# A nanobody interface on a Tistrella Ner domain

A histidine at the end of a target helix lay where the nanobody's CDR1 and CDR2 loops met. The target was the Ner winged helix-turn-helix DNA-binding domain-containing protein from Tistrella, possibly a single domain of it.

Target sequence: MTLSVPTDPYVRTAWIVMQLRLRNTSLAEIARAHGWSKSVVSQALRSPLYLQEVAIADALDLTPEALFPERYDAAGHRRHPVKSTARSGGRNVEGKRPRRHAGAA

Starting nanobody (VHH): AVQLQASGGGFVQPGGSLRLSCAASGFIFSYKIMGWFRQAPGKEREFVSAIYPNGDSTYYADSVKGRFTISRDNSKNTVYLQMNSLRAEDTATYYCAARNVGKGPPSDEEAYRYWGQGTQVTVSS

Modelled complex:
Amino acid sequence: MTLSVPTDPYVRTAWIVMQLRLRNTSLAEIARAHGWSKSVVSQALRSPLYLQEVAIADALDLTPEALFPERYDAAGHRRHPVKSTARSGGRNVEGKRPRRHAGAA
Amino acid sequence: AVQLQASGGGFVQPGGSLRLSCAASGFIFSYKIMGWFRQAPGKEREFVSAIYPNGDSTYYADSVKGRFTISRDNSKNTVYLQMNSLRAEDTATYYCAARNVGKGPPSDEEAYRYWGQGTQVTVSS
């Protein structure tokens, strides 16, 4: 089955949320798995945040070009700068909340 | 085409160590949950360990906690399993597998879409 990605930005946003739910995932789960804030993943729906848009597309088994075609030119090159991910630290092994302490990051 | 190539298995005495590697291609490795499963002859395949994309979230079956360590190197598209203090009961074919990020436990075998061919680990006295 080929997915038909809506072209209207409001319809596409709702469609993405629905498709993620059907796959038992969410923008929040993507954020947690990558150590990103929920808001930065959500912002990628409206703004060209490369790392987050690729993660959303990957969760849907799509390329970022297929999901956000307006962000790429006819040759497939991205129209916007690629930026480093913003990351908060995570816990491993014990599954506890990210460490903080003292001021950094 | 998706490929998961597991290696590093072999014969080892009880108390010994092995390091398994699994090189991945055909998908965006850095966005997947990676897991290790194992199957001994005549037994069901069982979860061993998993690691999330951020590399900080790791999970282990109770039978291997404290002895096995999972890690990943996203620049090499490779997941590792360091196995220390090996026991006869660890003898199995070890499979690496990959799944999309999602809710539910990382031990849920049915969530893993991509599977390697496995590498044999034999612990004999």

All structures and changes in binding described here were predicted, not measured. Residues were numbered sequentially along each chain, without an antibody numbering scheme. Each round made one mutation in the working design, the best design up to that point.

## CDR2 and the polar contacts around the site

Round 1 changed D to E at position 56 in CDR2, where the aspartate formed a salt bridge with target R87. Predicted binding was essentially unchanged. The longer glutamate held no steady contact, which suggested that the bridge contributed little.

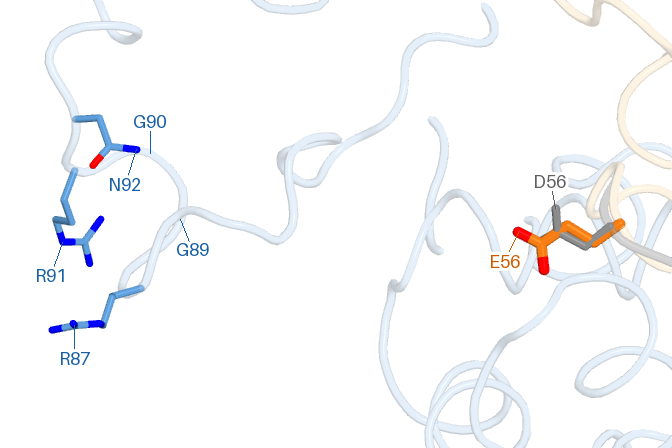
D to E at position 56, with the old side chain in gray, the new one in orange and target R87 and G89 to N92 in blue. Dashes in these pictures mark polar contacts in a single prediction; the text counts only contacts that most of the models share.

Round 2 replaced the same bridging aspartate with an uncharged residue, D to M at position 56. Computed binding stayed about level. Methionine found no lasting partner, so the negative charge appeared dispensable.

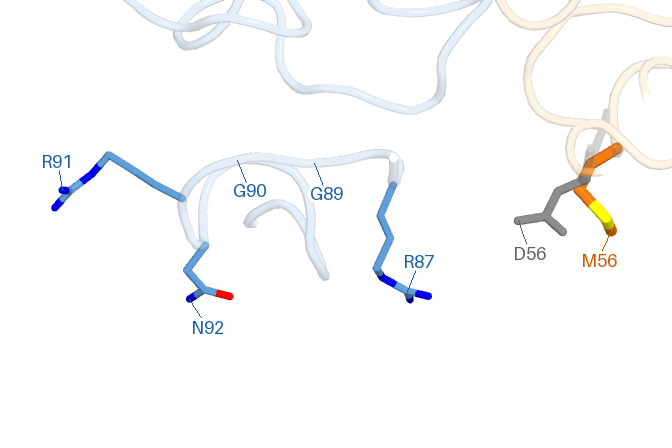
D to M at position 56, with target R87 and G89 to N92.

In round 3, Y to L at position 52 removed a CDR2 ring that rested against target A33. Computed binding went down sharply. The variant could not be placed reliably on the target, perhaps because branched leucine could not reproduce the ring's broad, flat surface.

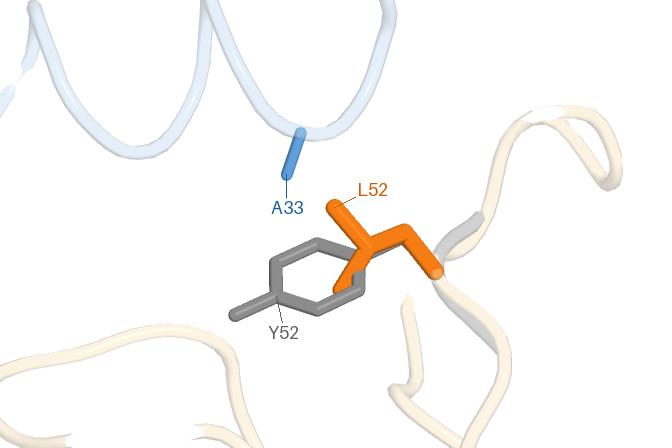
Y to L at position 52, overlaid on the earlier pose beside target A33.

Round 4 made N to E at position 100 in CDR3, where asparagine hydrogen-bonded to target D61. Predicted binding was greatly reduced, and no dependable complex emerged. Repulsion between the new carboxylate and D61 was a likely cause.

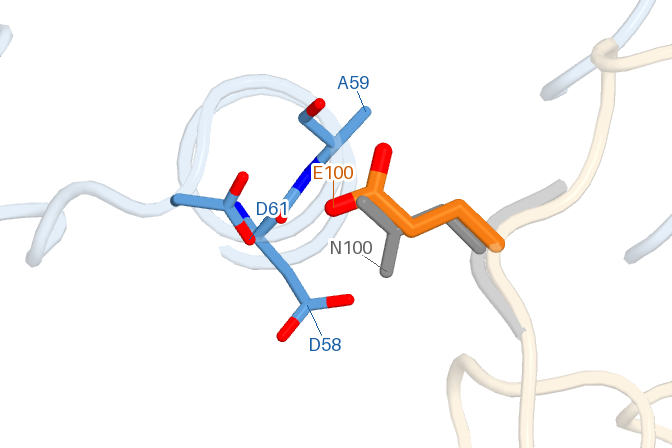
N to E at position 100, overlaid on the earlier pose with target D58, A59 and D61.

## The helical face

Round 5 changed N to Y at position 54 in CDR2. The asparagine lay against target A33 and H34, and its backbone hydrogen-bonded to that of A33. Computed binding fell steeply. The binding geometry became uncertain, possibly because a large ring could not fit where the two backbones approached so closely.

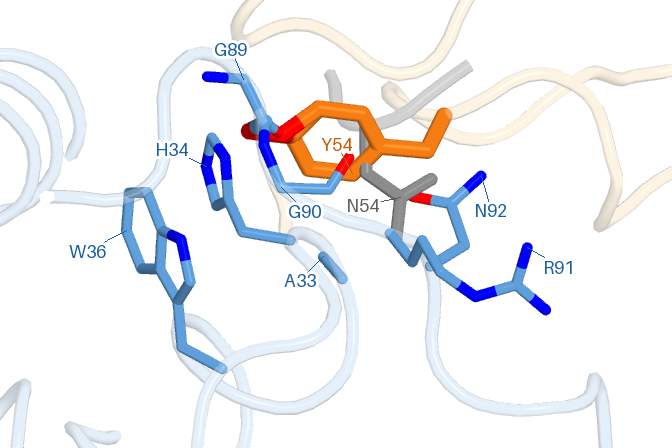
N to Y at position 54, with target residues including A33, H34 and W36.

Round 6 introduced Y to R at position 31 in CDR1. The tyrosine covered target H34, V54, A55 and D58 and hydrogen-bonded to the backbone of target L51. Predicted binding was much reduced, with no reliable placement. This patch probably needed a packed ring more than a counter-charge for D58.

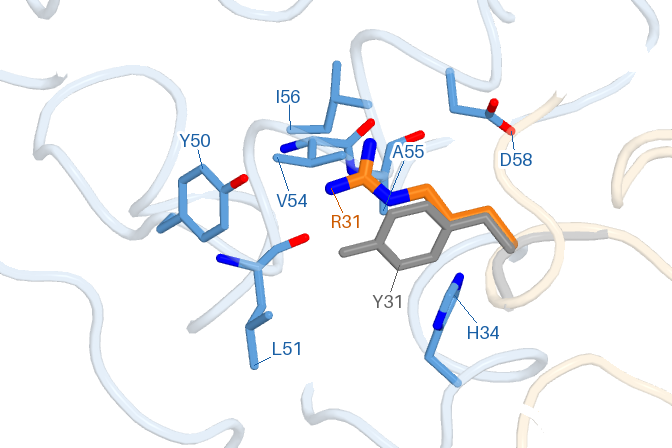
Y to R at position 31, overlaid on the earlier pose near target H34, L51, V54, A55 and D58.

Round 7 made S to V at position 57, a CDR2 residue with no stable target contact. Predicted binding was about the same. Valine also stayed unengaged, and although binder N54 lost its packing against target A33, that loss carried no evident cost.

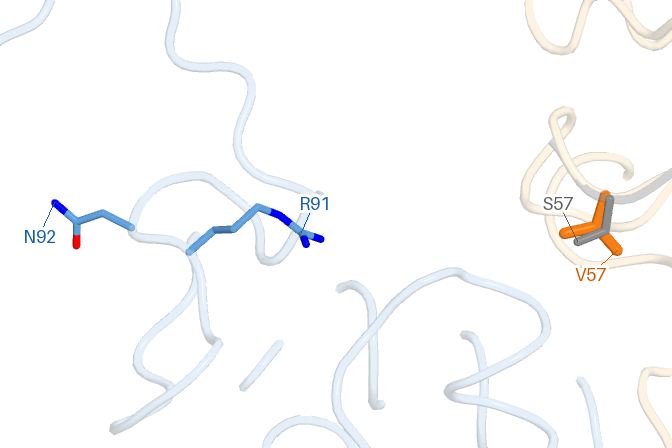
S to V at position 57, with target R91 and N92.

In round 8, V to N at position 101 altered a CDR3 residue that nestled among target E29, I30 and A33 and made a backbone hydrogen bond to target T25. Computed binding went far down. No trustworthy pose remained, plausibly because a polar amide was costly to bury where valine had packed.

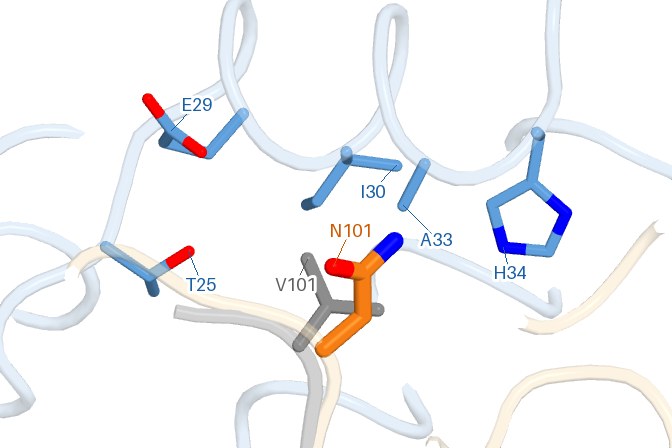
V to N at position 101, overlaid on the earlier pose near target T25, E29, I30 and A33.

Round 9 changed P to Y at position 53 in CDR2, where proline pressed against target A33 and H34. Predicted binding was strongly reduced, and the complex was poorly defined. Tyrosine may have crowded the helix or relaxed a turn that proline held. The starting sequence was still the working design.

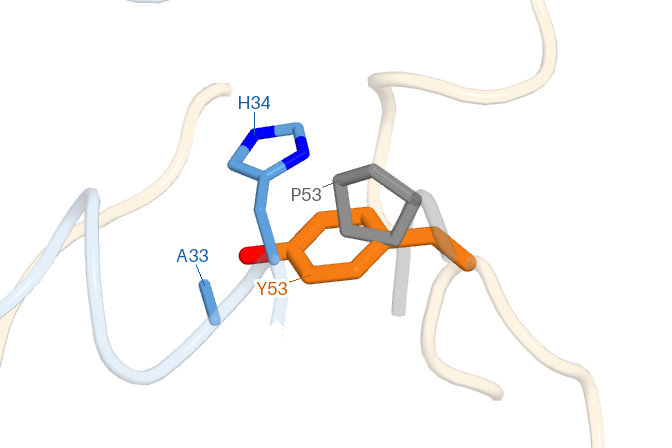
P to Y at position 53, with target A33 and H34.

## CDR2 at the end of the helix

Round 10 reversed a charge with D to R at position 56, replacing the salt-bridge partner of target R87. Computed binding went up, and the mutation entered the working design. Arginine only grazed target G35, which did not explain the gain. Loss of the acid alone seemed insufficient, since methionine had made no difference.

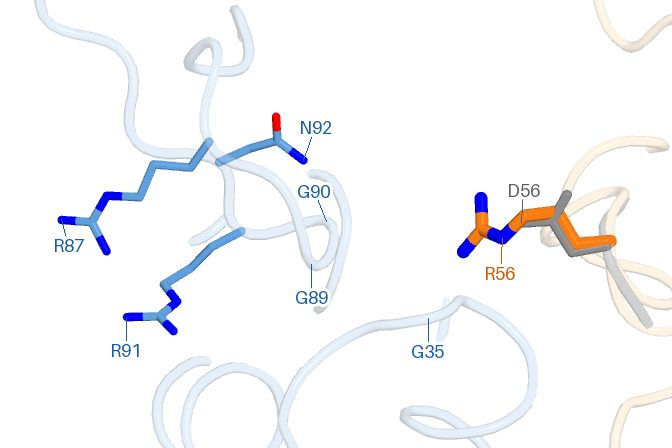
D to R at position 56, with target G35, R87 and G89 to N92.

Round 11 repeated P to Y at position 53, now alongside binder R56, again removing the proline that met target A33 and H34. Computed binding dropped heavily. As before, no pose could be trusted, consistent with a local need for a compact, rigid residue.

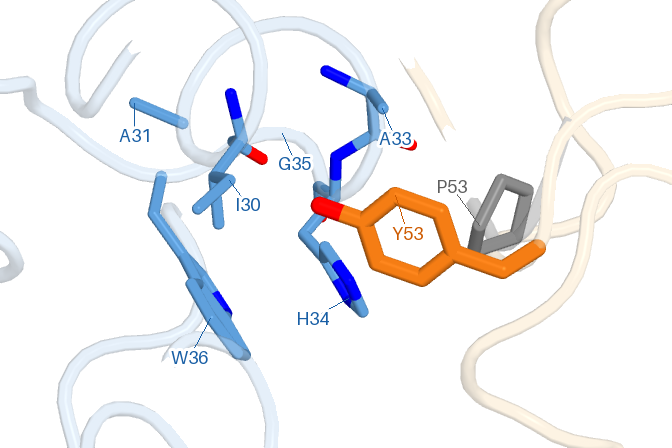
P to Y at position 53, overlaid on the earlier pose with target I30, A31 and A33 to W36.

## The N24 loop and acidic patch of the target

Round 12 made G to N at position 104 in CDR3, where glycine only brushed target N24. Predicted binding was greatly improved, and N104 joined R56 in the working design. The asparagine hydrogen-bonded to target N24, probably reinforcing the backbone bond that binder K103 already made there.

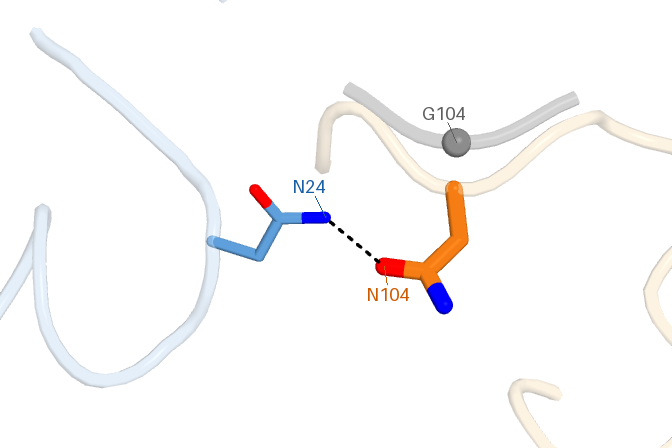
G to N at position 104, beside target N24.

In round 13, K to R at position 32 exchanged the CDR1 residue that formed a salt bridge with target D58. Computed binding went down substantially. Arginine kept the bridge, but binder N100 lost its hydrogen bond to target D61. The bulkier charged group may have disturbed this nearby contact.

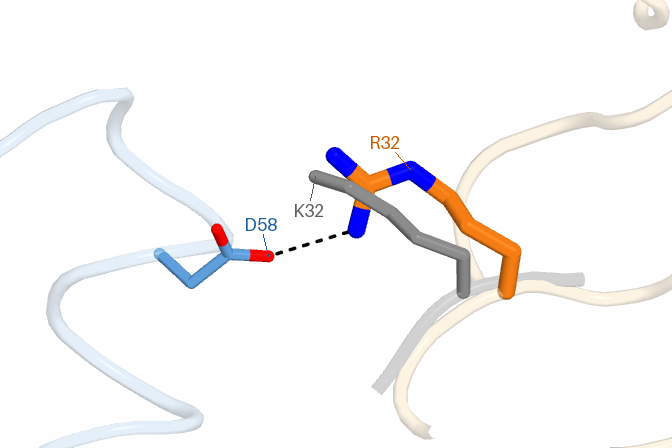
K to R at position 32, beside target D58.

Round 14 changed N to L at position 104, replacing the amide bonded to target N24 with a hydrocarbon of similar size. Predicted binding was sharply reduced. Leucine, like glycine, made only glancing contact with N24, implying that the hydrogen bond mattered more than filling the space.

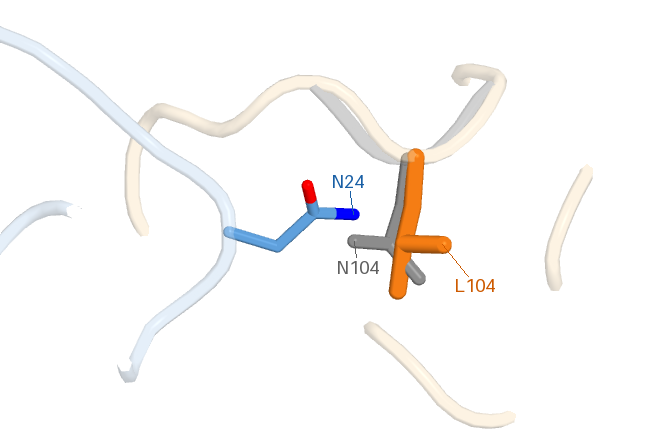
N to L at position 104, beside target N24.

Round 15 introduced N to D at position 100, the hydrogen-bond partner of target D61. Computed binding fell a long way, and the pose was unresolved. Aspartate nearly matched asparagine in shape yet fared like glutamate, pointing to negative charge as the likely problem.

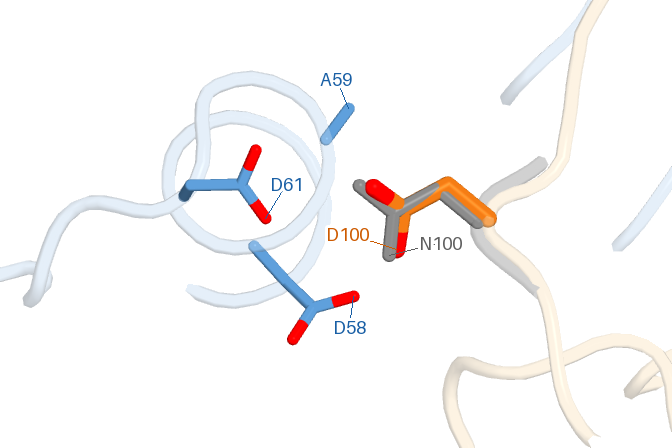
N to D at position 100, overlaid on the earlier pose with target D58, A59 and D61.

## CDR1 and CDR2 along the helices

Round 16 made Y to T at position 52, removing the ring that lay on target A33. Predicted binding was reduced. Threonine scarcely reached A33, and binder N54 lost its packing and hydrogen bonds there, bonding instead to the backbone of target H34. Together with the leucine result, this suggested that the ring helped seat CDR2.

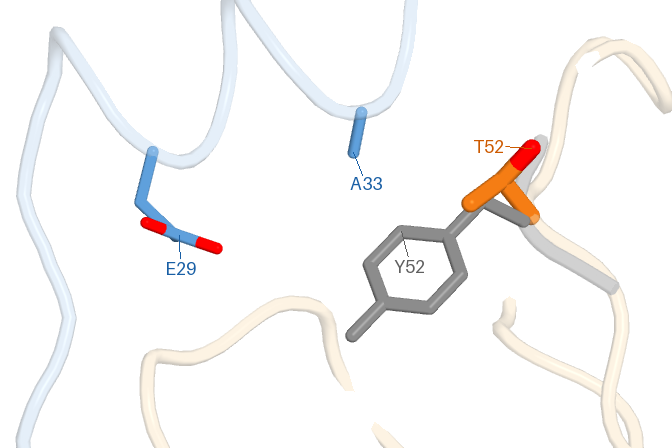
Y to T at position 52, with target E29 and A33.

Round 17 changed I to L at position 28 in CDR1, which lightly touched target V54 and D58. Computed binding went up, and L28 was carried forward in the working design. Leucine made the same faint contacts, leaving the improvement unexplained.

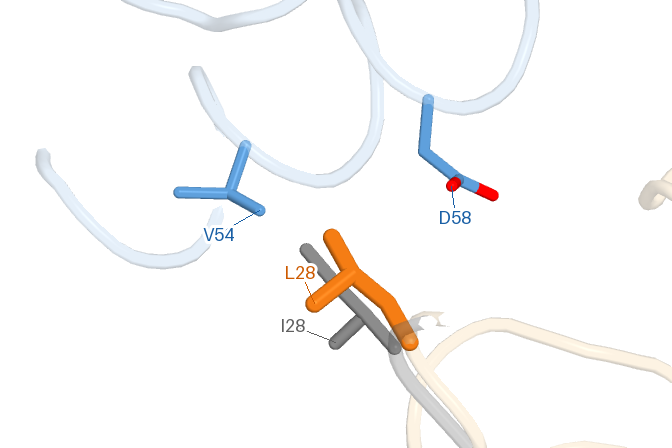
I to L at position 28, with target V54 and D58.

In round 18, Y to L at position 31 replaced the ring that spanned target H34, V54, A55 and D58 and bonded to the target L51 backbone. Predicted binding was reduced. Leucine still met V54, A55 and D58 but lost H34 and the hydrogen bond. Unlike arginine, it apparently supplied part of tyrosine's packing, though without its reach or hydroxyl.

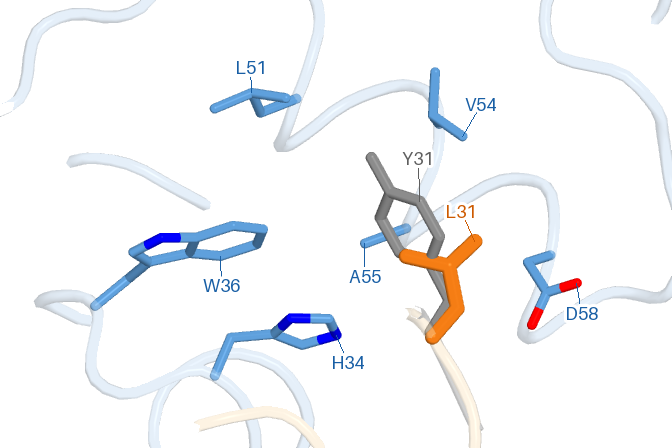
Y to L at position 31, with target H34, W36, L51, V54, A55 and D58.

Round 19 applied N to Y at position 54 to the updated working design, in which asparagine bonded to the backbone of target R32 and A33 and lay against target A33 and H34. Computed binding went down steeply. Tyrosine merely skimmed H34, supporting the inference that a bulky residue prevented close backbone pairing.

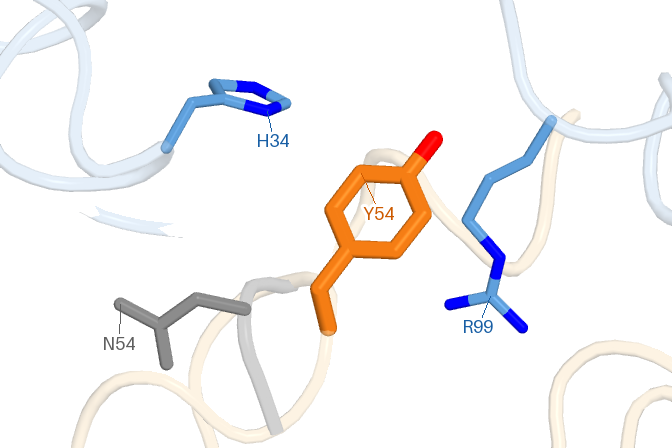
N to Y at position 54, with the old binder overlaid on the new pose and target H34 and R99 drawn.

## The whole interface

The best design combined I to L at position 28, D to R at position 56 and G to N at position 104. Its predicted binding was greatly improved over the start. Its confidently modelled interface also included a salt bridge between binder R113 and target D61.

Final sequence: AVQLQASGGGFVQPGGSLRLSCAASGFLFSYKIMGWFRQAPGKEREFVSAIYPNGRSTYYADSVKGRFTISRDNSKNTVYLQMNSLRAEDTATYYCAARNVGKNPPSDEEAYRYWGQGTQVTVSS

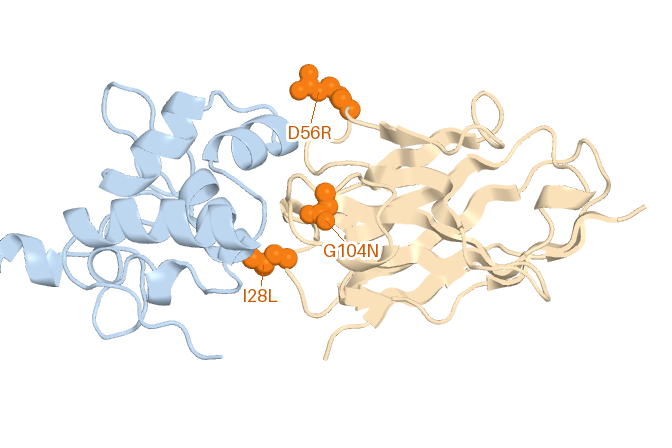
The final complex, with the target in pale blue, the binder in pale orange and side chains that differ from the start as orange spheres.

The predictions favored a binder that covered the target's helical face with Y31, Y52 and the small hydrophobic V101, and fitted compact P53 and N54 against target A33 and H34. At the acidic patch they favored lysine at position 32 for target D58 and a neutral amide at position 100 for target D61. Target N24 was best served by the backbone of binder K103 and an asparagine at position 104. At the margins, binder L28 and R56 were preferred for reasons the contacts did not reveal, and position 57 tolerated valine.

The predictions argued against acids at binder position 100, a bulky ring at 53 or 54, and loss of the tyrosine at 31 or 52. They also disfavored a polar amide at 101, a hydrophobic side chain at 104, and even the conservative exchange to arginine at 32.